Biochemist: This site is awkward because it is two surfaces in one. A helix offers glutamates, a histidine and other polar side chains, with a single isoleucine among them, while the neighbouring strand and loop add a small greasy patch and an asparagine. A binder has to bury the greasy part without stranding charges beside it. The target is PncC, the nicotinamide-nucleotide amidohydrolase from Pseudomonadota, an enzyme that removes the amide from nicotinamide mononucleotide. The binder is a nanobody of 118 residues. Numbers below simply count along each chain, not by an antibody scheme.

Target sequence: MKALQKLSQKLGEHLNHHNLILTTAESCTGGGVSAAITDIAGSSAWFDRAFITYSNEAKMEMLGVAEPTLVSHGAVSEETVIEMVQGAIKHSSANIGVSISGIAGPGGGSTEKPVGTVCFAWADENSWLKVATYHFDGDRAEVRHQAVEVAMKVLYEELEQRSTYSG

Starting nanobody: QVQLVQSGGGLVQAGGSLRLSCAASVRDFGFYNLGWYRQAPGKQRELVADINFLGITNYADSGKGRFTISRDNAKNTVYLQMNRLKPEDTAVYYCHAQSVVSGGEEAWGQGTQVTVSS

Computed backbone of the complex, before any changes:
């Protein structure tokens, strides 16, 4: 079993254990997270839907990202991914989510946000929020793949901690 | 740089009420978790209440049912309404703000004295 498929299977087991239903909000990964999730038979028990919001207009219309946030911080920003994950949870049946926005390349980078810059937010419907910015090496495909792995791994690690702490 | 300016406080008799206010000089107040802490003489600073960027509140047992934290993002302000005050509520109260973004700022207000006489 490929490492990503194994990660997805383990994540699904934890989501089931914690009675959590996942949603995703993807931009630069183009549905890669949801593809990895749905590779697992039975994932409909712990996965609700994915929002693929590739344009700023899609982020605003589908997820309710505020236009001032996009104007002030850009689509690749922690502020934007926070609003993306909030919107994904709000507009779904899910109670936990992950959002991703980044610059997979080869173009689109700047001095401040070079190619390989990817922002993430993870949240549940209660009080959990985790936000991070990664700077991945590699070409477009490698950046996108690493982003998918990080999105799922951080969720897995959080749920692992909840099992340990809540015992 | 975040600056937190507190107002309210003072002397009140037991059973009375006070409202503390804390105004923040920040651009994106909606991306901050906010809280109120207090420190009585000879004791460590302790959480009283917090309210996260989503508006979800959490209260320490000492003030639960008597204290209400709230936020007004349009005014960049966080409040603590304190009712049925007791002498053991006497302390210096501090507001606290923490940005939810990576590497974001953390700040404390200057403190305000609350004194509850019996």
């Amino acid at each position: 079993m490929k490492a990503l498929q194994k990660l997805s299977q383990k994540l699904g087991e934890h989501l089931n254990h914690h009675n959590l239903i996942l949603t995703t909000a993807e931009s630069c990964t183009g549905g890669g997270v949801s593809a990895a999730i749905t590779d697992i038979a039975g994932s409909s028990a712990w996965f609700d839907r994915a929002f693929i919001t590739y344009s700023n207009e899609a982020k605003m219309e589908m997820l309710g990202v505020a236009e001032p946030t996009l104007v002030s911080h850009g689509a690749v920003s922690e502020e934007t991914v926070i609003e993306m994950v909030q919107g994904a949870i709000k507009h779904s049946s899910a109670n936990i989510g992950v959002s991703i926005s980044g610059i997979a390349g080869p173009g689109g980078g700047s001095t401040e946000k070079p190619v390989g810059t990817v922002c993430f937010a993870w949240a549940d419907e209660n009080s959990w929020l985790k936000v991070a910015t990664y700077h991945f090496d590699g070409d477009r495909a490698e950046v996108r793949h690493q982003a998918v792995e990080v999105a799922m791994k951080v969720l897995y690690e959080e749920l692992e901690q909840r099992s340990t702490y809540s015992g | 740089q975040v600056q937190l300016v507190q107002s309210g406080g003072g002397l009140v008799q037991a059973g009375g009420s006070l409202r503390l206010s804390c105004a923040a000089s920040v651009r994106d107040f909606g991306f901050y978790n906010l809280g109120w802490y207090r420190q009585a003489p000879g004791k460590q600073r302790e959480l009283v209440a917090d309210i996260n960027f989503l508006g979800i509140t959490n209260y320490a047992d000492s003030g639960k049912g008597r204290f209400t934290i709230s936020r007004d993002n349009a005014k960049n302000t966080v409040y603590l309404q304190m009712n049925r005050l007791k002498p053991e509520d006497t302390a210096v109260y501090y507001c606290h703000a923490q940005s939810v973004v990576s590497g974001g700022e953390e700040a404390w207000g200057q403190g305000t004295q609350v004194t509850v006489s019996s």

Structural biologist: One caution covers everything that follows: the structures and the outcomes all come from a structure prediction model, and no experiment has tested them. In the starting model, CDR1 and CDR3 of the nanobody meet the target's helix, and CDR2 reaches toward its strand and loop. Each variant is compared with the reference, meaning the best design so far.

Biochemist: Begin in CDR2. The nanobody's L54 rests against Q86 on the target's helix. Does L54F cost us anything in binding to the target?

Structural biologist: No, it is predicted to gain binding, by a clear margin. F54 still lies against the target's Q86, and two features elsewhere disappear: the nanobody's D28 no longer sits close to the like-charged E79, and S102 loses its hydrogen bond to the backbone of V131. The larger aromatic ring probably offers more surface to bury. L54F is carried forward as the new reference.

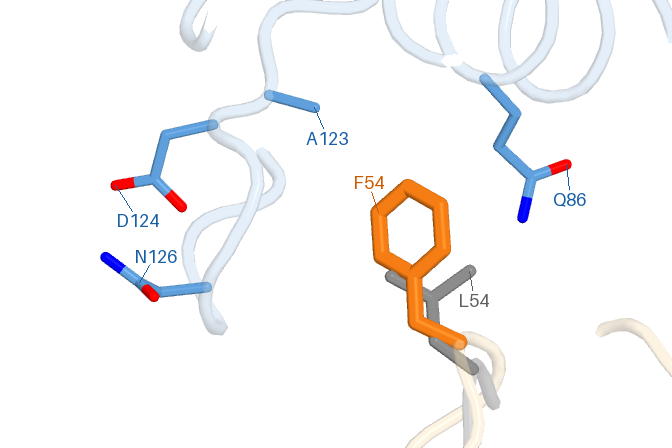
Close-up of L54F, with the old side chain in gray, the new one in orange, and target residues Q86, A123, D124 and N126 in blue. These views use one predicted model apiece and draw its polar contacts as dashes; a bond that most other predictions lack is treated as absent in the text.

Biochemist: Next door, the binder's F53 touches I82, Q86 and L129 of the target. What is the expected binding outcome of F53L relative to the reference?

Structural biologist: Likely improved, and by a large margin. That is surprising on contacts alone, since L53 keeps only L129 of the three. One possible reading is that two neighbouring phenylalanines crowd each other, and that a smaller residue at 53 relieves this. The reference now carries both L53 and F54.

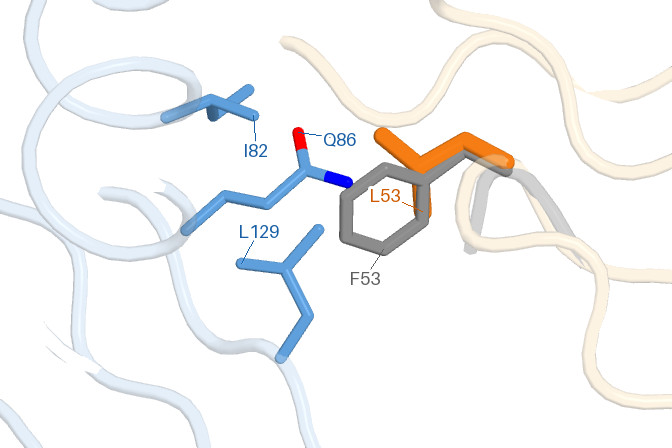
Close-up of F53L, with target residues I82, Q86 and L129.

Biochemist: Still in CDR2, I56 makes only light contact with E125 and N126 in a target loop. Does I56L hurt or help binding to the target?

Structural biologist: Neither, according to the prediction. L56 settles against N126 and S127 instead, a small shift along the same loop. The two side chains are equally greasy and nearly the same size, which probably explains the tie. The reference keeps I56.

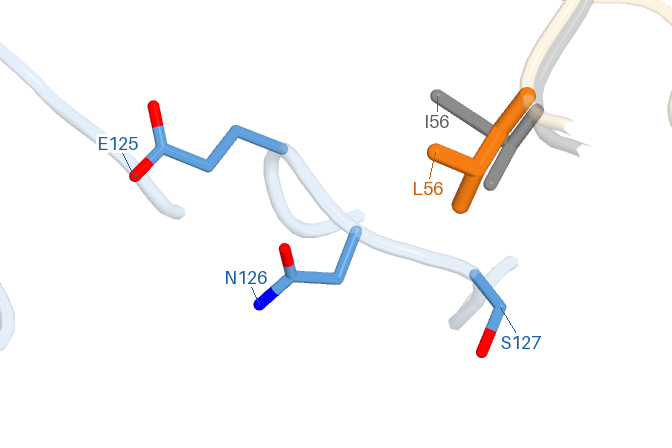
Close-up of I56L, with target residues E125, N126 and S127.

Biochemist: On to CDR3. S102 makes two hydrogen bonds to the target's E78, one through its backbone and one through its side chain. Does S102T cost us anything?

Structural biologist: No cost; binding is expected to hold. T102 makes the same two hydrogen bonds to E78. Threonine retains the hydroxyl and adds only a methyl group, so a near-neutral result makes sense. S102 stays.

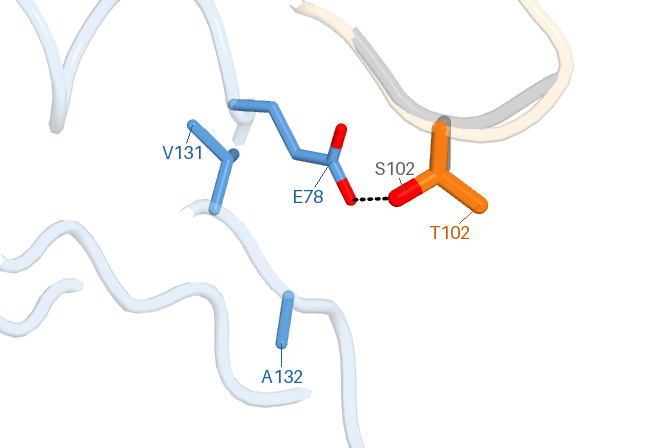
Close-up of S102T, with target residues E78, V131 and A132.

Biochemist: In CDR1, D28 hydrogen-bonds to H73 on the target's helix. How should D28E compare with the reference?

Structural biologist: Likely comparable. E28 keeps the hydrogen bond and also lies against H73, but its negative charge now comes close to the target's E79. The extra contact and the repulsion may roughly cancel. D28 remains in the reference.

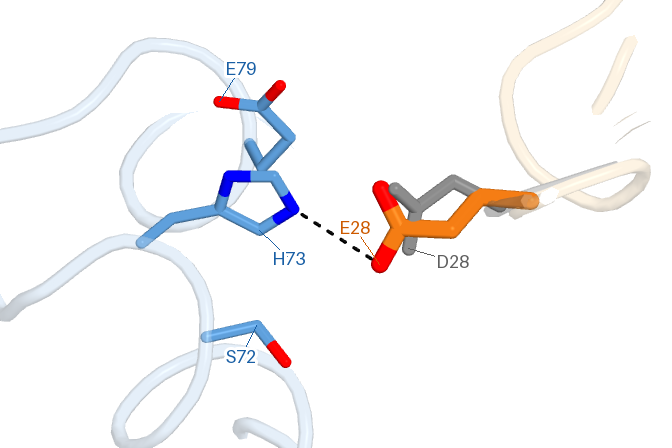
Close-up of D28E, with target residues S72, H73 and E79.

Biochemist: Return to position 54. In the current reference, F54 covers I82, Q86 and L129 of the target. Does F54Q hurt or help?

Structural biologist: It hurts, and the predicted loss is large. The model no longer finds a dependable placement for Q54 against the target, so there are no new contacts to interpret. A polar amide is probably a poor substitute for a ring resting on isoleucine and leucine. F54 stays.

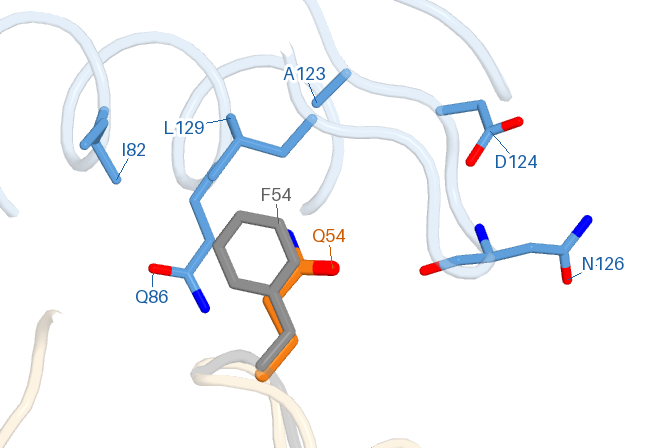
Close-up of F54Q, laid onto the earlier design's pose, with target residues I82, Q86, A123, D124, N126 and L129.

Biochemist: V100 in CDR3 sits against the target's L129. Would trimming it, as V100A, cost us any binding?

Structural biologist: No cost; binding is predicted to hold. A100 only grazes I82, L129 and V131, while the nanobody's L53 picks up contact with I82. That added contact may make up for the smaller side chain. The reference keeps V100.

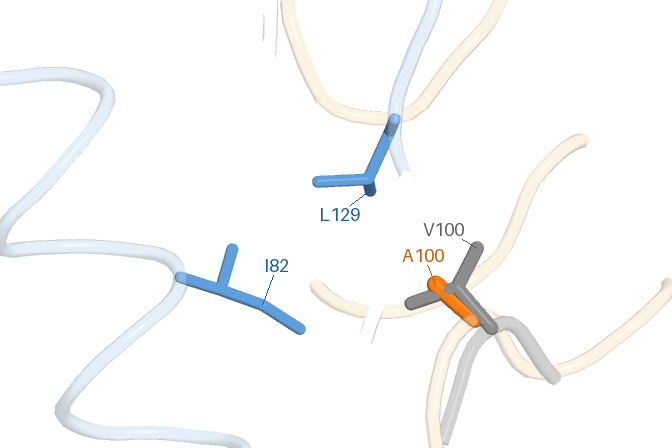
Close-up of V100A, with target residues I82 and L129.

Biochemist: Its neighbour V101 lies against E78 and E79 of the target's helix. What is the expected outcome of the same trim there, V101A?

Structural biologist: Likely impaired relative to the reference, and severely. A101 has no reliable position at the interface in the model. Alanine probably has too little bulk to fill the space that valine occupies. V101 stays.

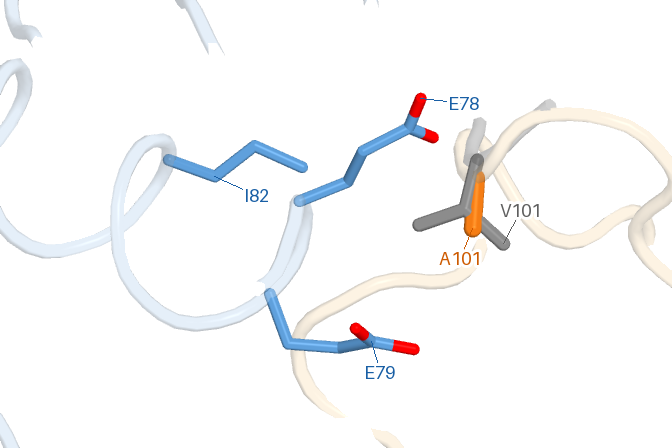
Close-up of V101A, with target residues E78, E79 and I82.

Biochemist: Those two glutamates invite a positive charge. V101 touches both, so does V101R hurt or help binding to the target?

Structural biologist: It hurts, again with a large predicted loss. Despite the opposite charges nearby, the model gives R101 no settled pose, so no salt bridge can be claimed. The long, charged side chain probably doesn't fit where a compact greasy one did. The reference is unchanged.

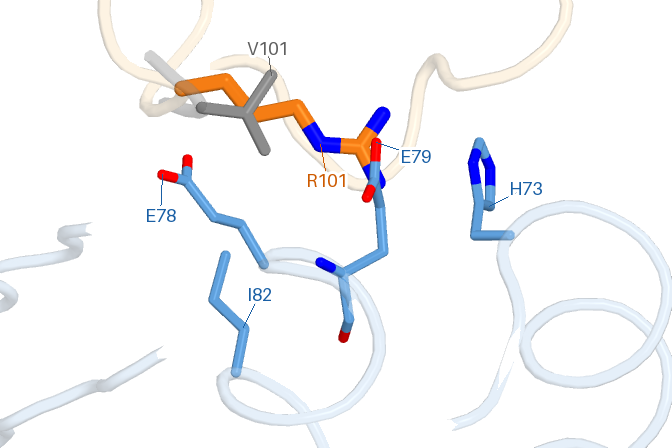
Close-up of V101R, laid onto the earlier design's pose, with target residues H73, E78, E79 and I82.

Biochemist: Then consider a closer relative of valine. With V101 resting on E78 and E79, does V101I cost us anything?

Structural biologist: No cost; binding is expected to hold. I101 rests on the same two target glutamates. Isoleucine is also branched and greasy, only slightly larger, so the position seems to accept it. V101 is retained.

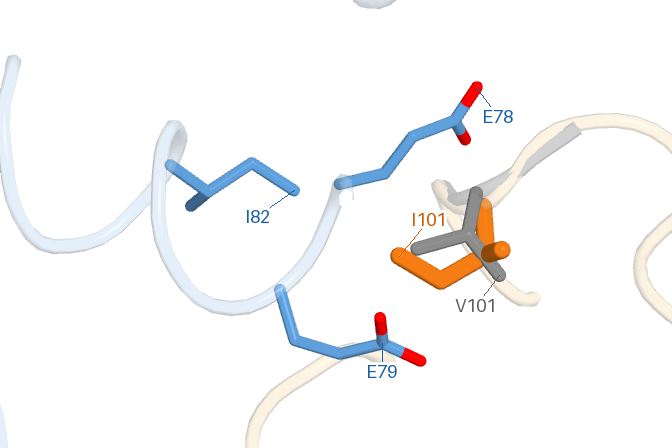
Close-up of V101I, with target residues E78, E79 and I82.

Biochemist: F31 in CDR1 covers E79, I82 and E83 on the target's helix. With two acids there, how should F31K compare with the reference?

Structural biologist: Likely impaired, by a large margin. On paper K31 looks good: it touches the same three target residues and adds a salt bridge with E83. The listed contacts therefore don't explain the loss. A plausible inference is that the salt bridge doesn't repay the loss of the greasy aromatic ring. F31 stays.

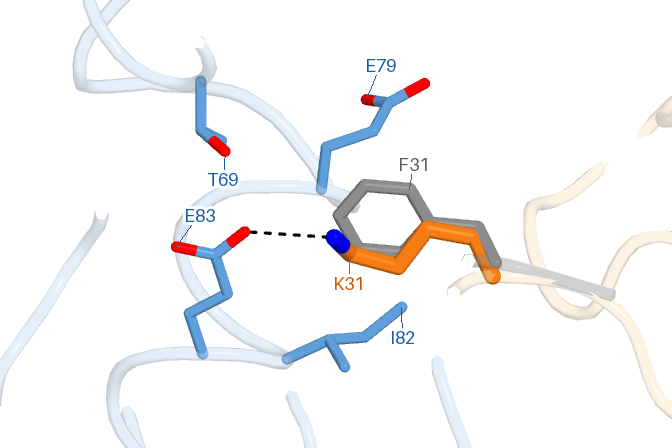
Close-up of F31K, with target residues T69, E79, I82 and E83.

Biochemist: What if the replacement is greasy but not aromatic? F31 still covers E79, I82 and E83. Does F31I hurt or help?

Structural biologist: It hurts, and the predicted loss is again large. I31 makes only slight contact with those three target residues, although the nanobody's V100 gains contact with I82. Isoleucine is probably too small to cover what the ring covered. The reference keeps F31.

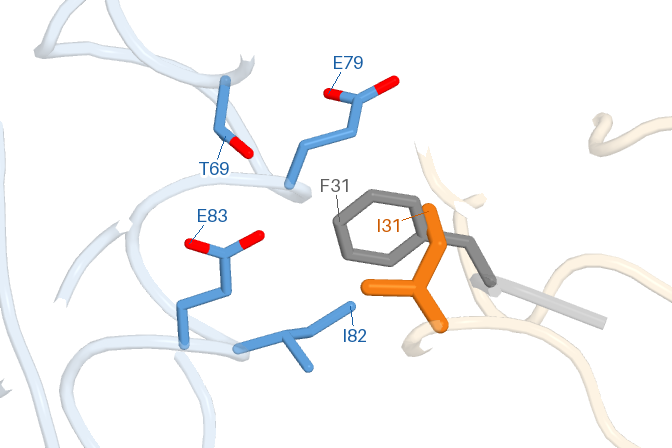
Close-up of F31I, with target residues T69, E79, I82 and E83.

Biochemist: Position 54 also deserves a second look. F54 touches I82, Q86 and L129 of the target, and histidine would keep a ring there. Does F54H cost us binding?

Structural biologist: Yes, much of the binding is predicted to be lost. The model can't place H54 with any assurance. Histidine is aromatic but smaller and far more polar than phenylalanine, so a ring alone doesn't seem to be enough beside these greasy target residues. F54 stays.

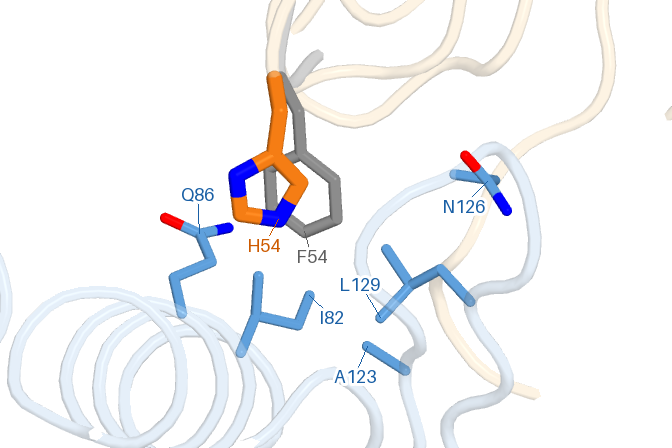
Close-up of F54H, with target residues I82, Q86, A123, N126 and L129.

Biochemist: V100 touches the target's L129, and alanine was tolerated there. Going the other way in size, what is the expected outcome of V100W?

Structural biologist: Likely impaired relative to the reference, by a wide margin. W100 has no trustworthy placement in the model. Tryptophan is much bulkier than valine, and there is probably no room for it. V100 remains.

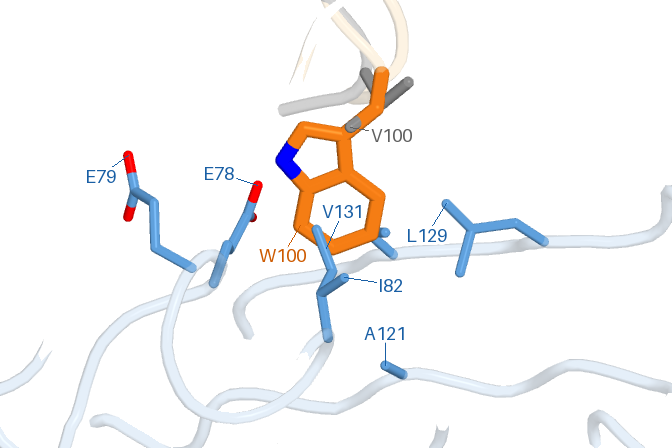
Close-up of V100W, laid onto the earlier design's pose, with target residues E78, E79, I82, A121, L129 and V131.

Biochemist: Leucine is the remaining obvious greasy choice at 31, where F31 lies on E79, I82 and E83. Does F31L hurt or help binding to the target?

Structural biologist: It hurts, with another large predicted loss. L31 still rests on the target's E79 and I82 but no longer on E83. Losing one contact seems a modest change for so large an effect. Taken with the lysine and isoleucine variants, it suggests that the aromatic ring itself matters here. F31 stays.

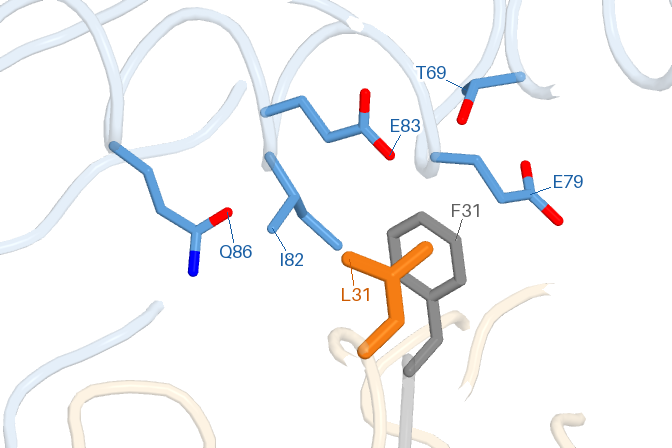
Close-up of F31L, with target residues T69, E79, I82, E83 and Q86.

Biochemist: Just before it in CDR1 is G30, which has no steady contact with the target. Does G30Q cost us anything?

Structural biologist: No, it is predicted to gain binding, by a clear margin. Yet Q30 makes no steady contact with the target either, so the contacts don't explain the gain. An indirect effect on the CDR1 loop is possible, since glycine is unusually flexible, but that is a guess. G30Q is carried forward, and the reference now holds Q30, L53 and F54.

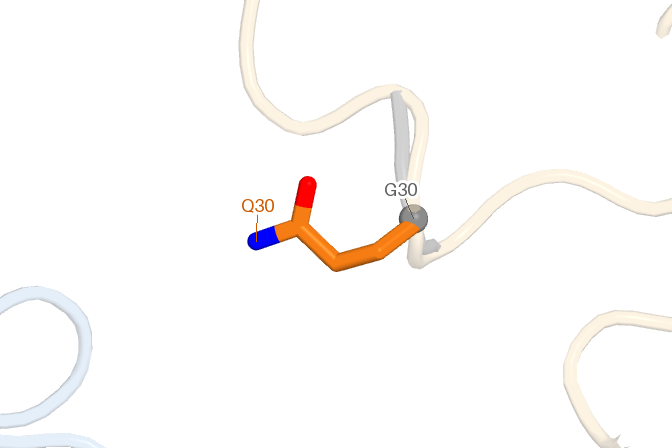
Close-up of G30Q; no target residue is near enough to be drawn.

Biochemist: With that new background, return to I56, which rests on the target's N126. How should I56L compare with the reference now?

Structural biologist: Likely comparable, as it was before Q30 came in. L56 again reaches both N126 and S127. The extra contact brings no predicted benefit, probably because the two side chains are so alike. I56 stays.

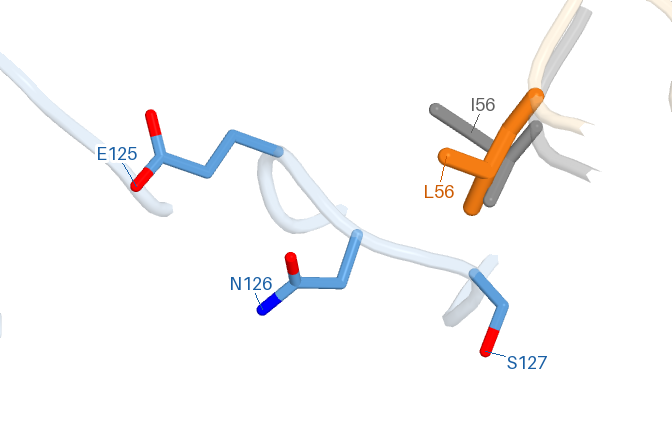
Close-up of I56L in the Q30 background, with target residues E125, N126 and S127.

Biochemist: So which design stands as the overall best?

Structural biologist: The one carrying L54F, F53L and G30Q. Its predicted binding is far better than that of the starting nanobody.

Final nanobody: QVQLVQSGGGLVQAGGSLRLSCAASVRDFQFYNLGWYRQAPGKQRELVADINLFGITNYADSGKGRFTISRDNAKNTVYLQMNRLKPEDTAVYYCHAQSVVSGGEEAWGQGTQVTVSS

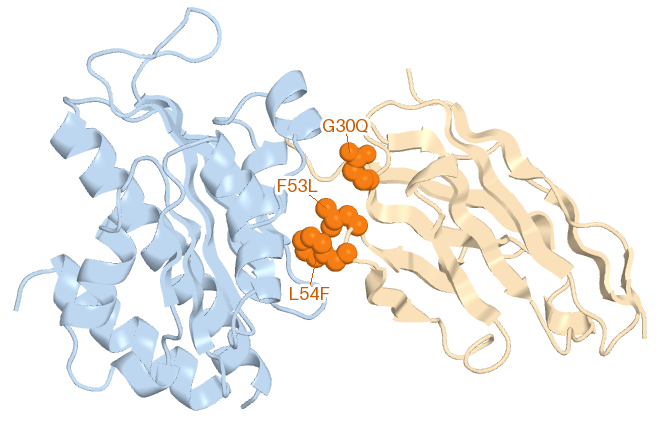
The whole final complex, with the target in pale blue, the nanobody in pale orange, and the side chains that differ from the start as orange spheres.

Biochemist: What does this target want from a binder?

Structural biologist: The predictions favor a greasy core with a few polar contacts around it. In the nanobody, F31 should stay phenylalanine over the target's E79, I82 and E83, since lysine, isoleucine and leucine all fare much worse. Position 54 also favors phenylalanine, here against I82, Q86, A123 and L129: it beats leucine, though that comparison was made beside F53, and polar glutamine and histidine do badly. Leucine suits position 53 beside F54.

Biochemist: And CDR3?

Structural biologist: Position 101 favors valine or isoleucine against E78 and E79; alanine and arginine both fail. Position 100 should stay small, as valine or alanine, and avoid tryptophan. Serine or threonine at 102 keeps the hydrogen bonds to E78, aspartate or glutamate at 28 keeps the one to H73, and isoleucine or leucine serves equally at 56. Glutamine at 30 is favored over glycine for reasons the contacts don't show. Above all, avoid trading a well-buried greasy side chain for a charge just because glutamates are near: in the predictions, neither K31 nor R101 repays that exchange.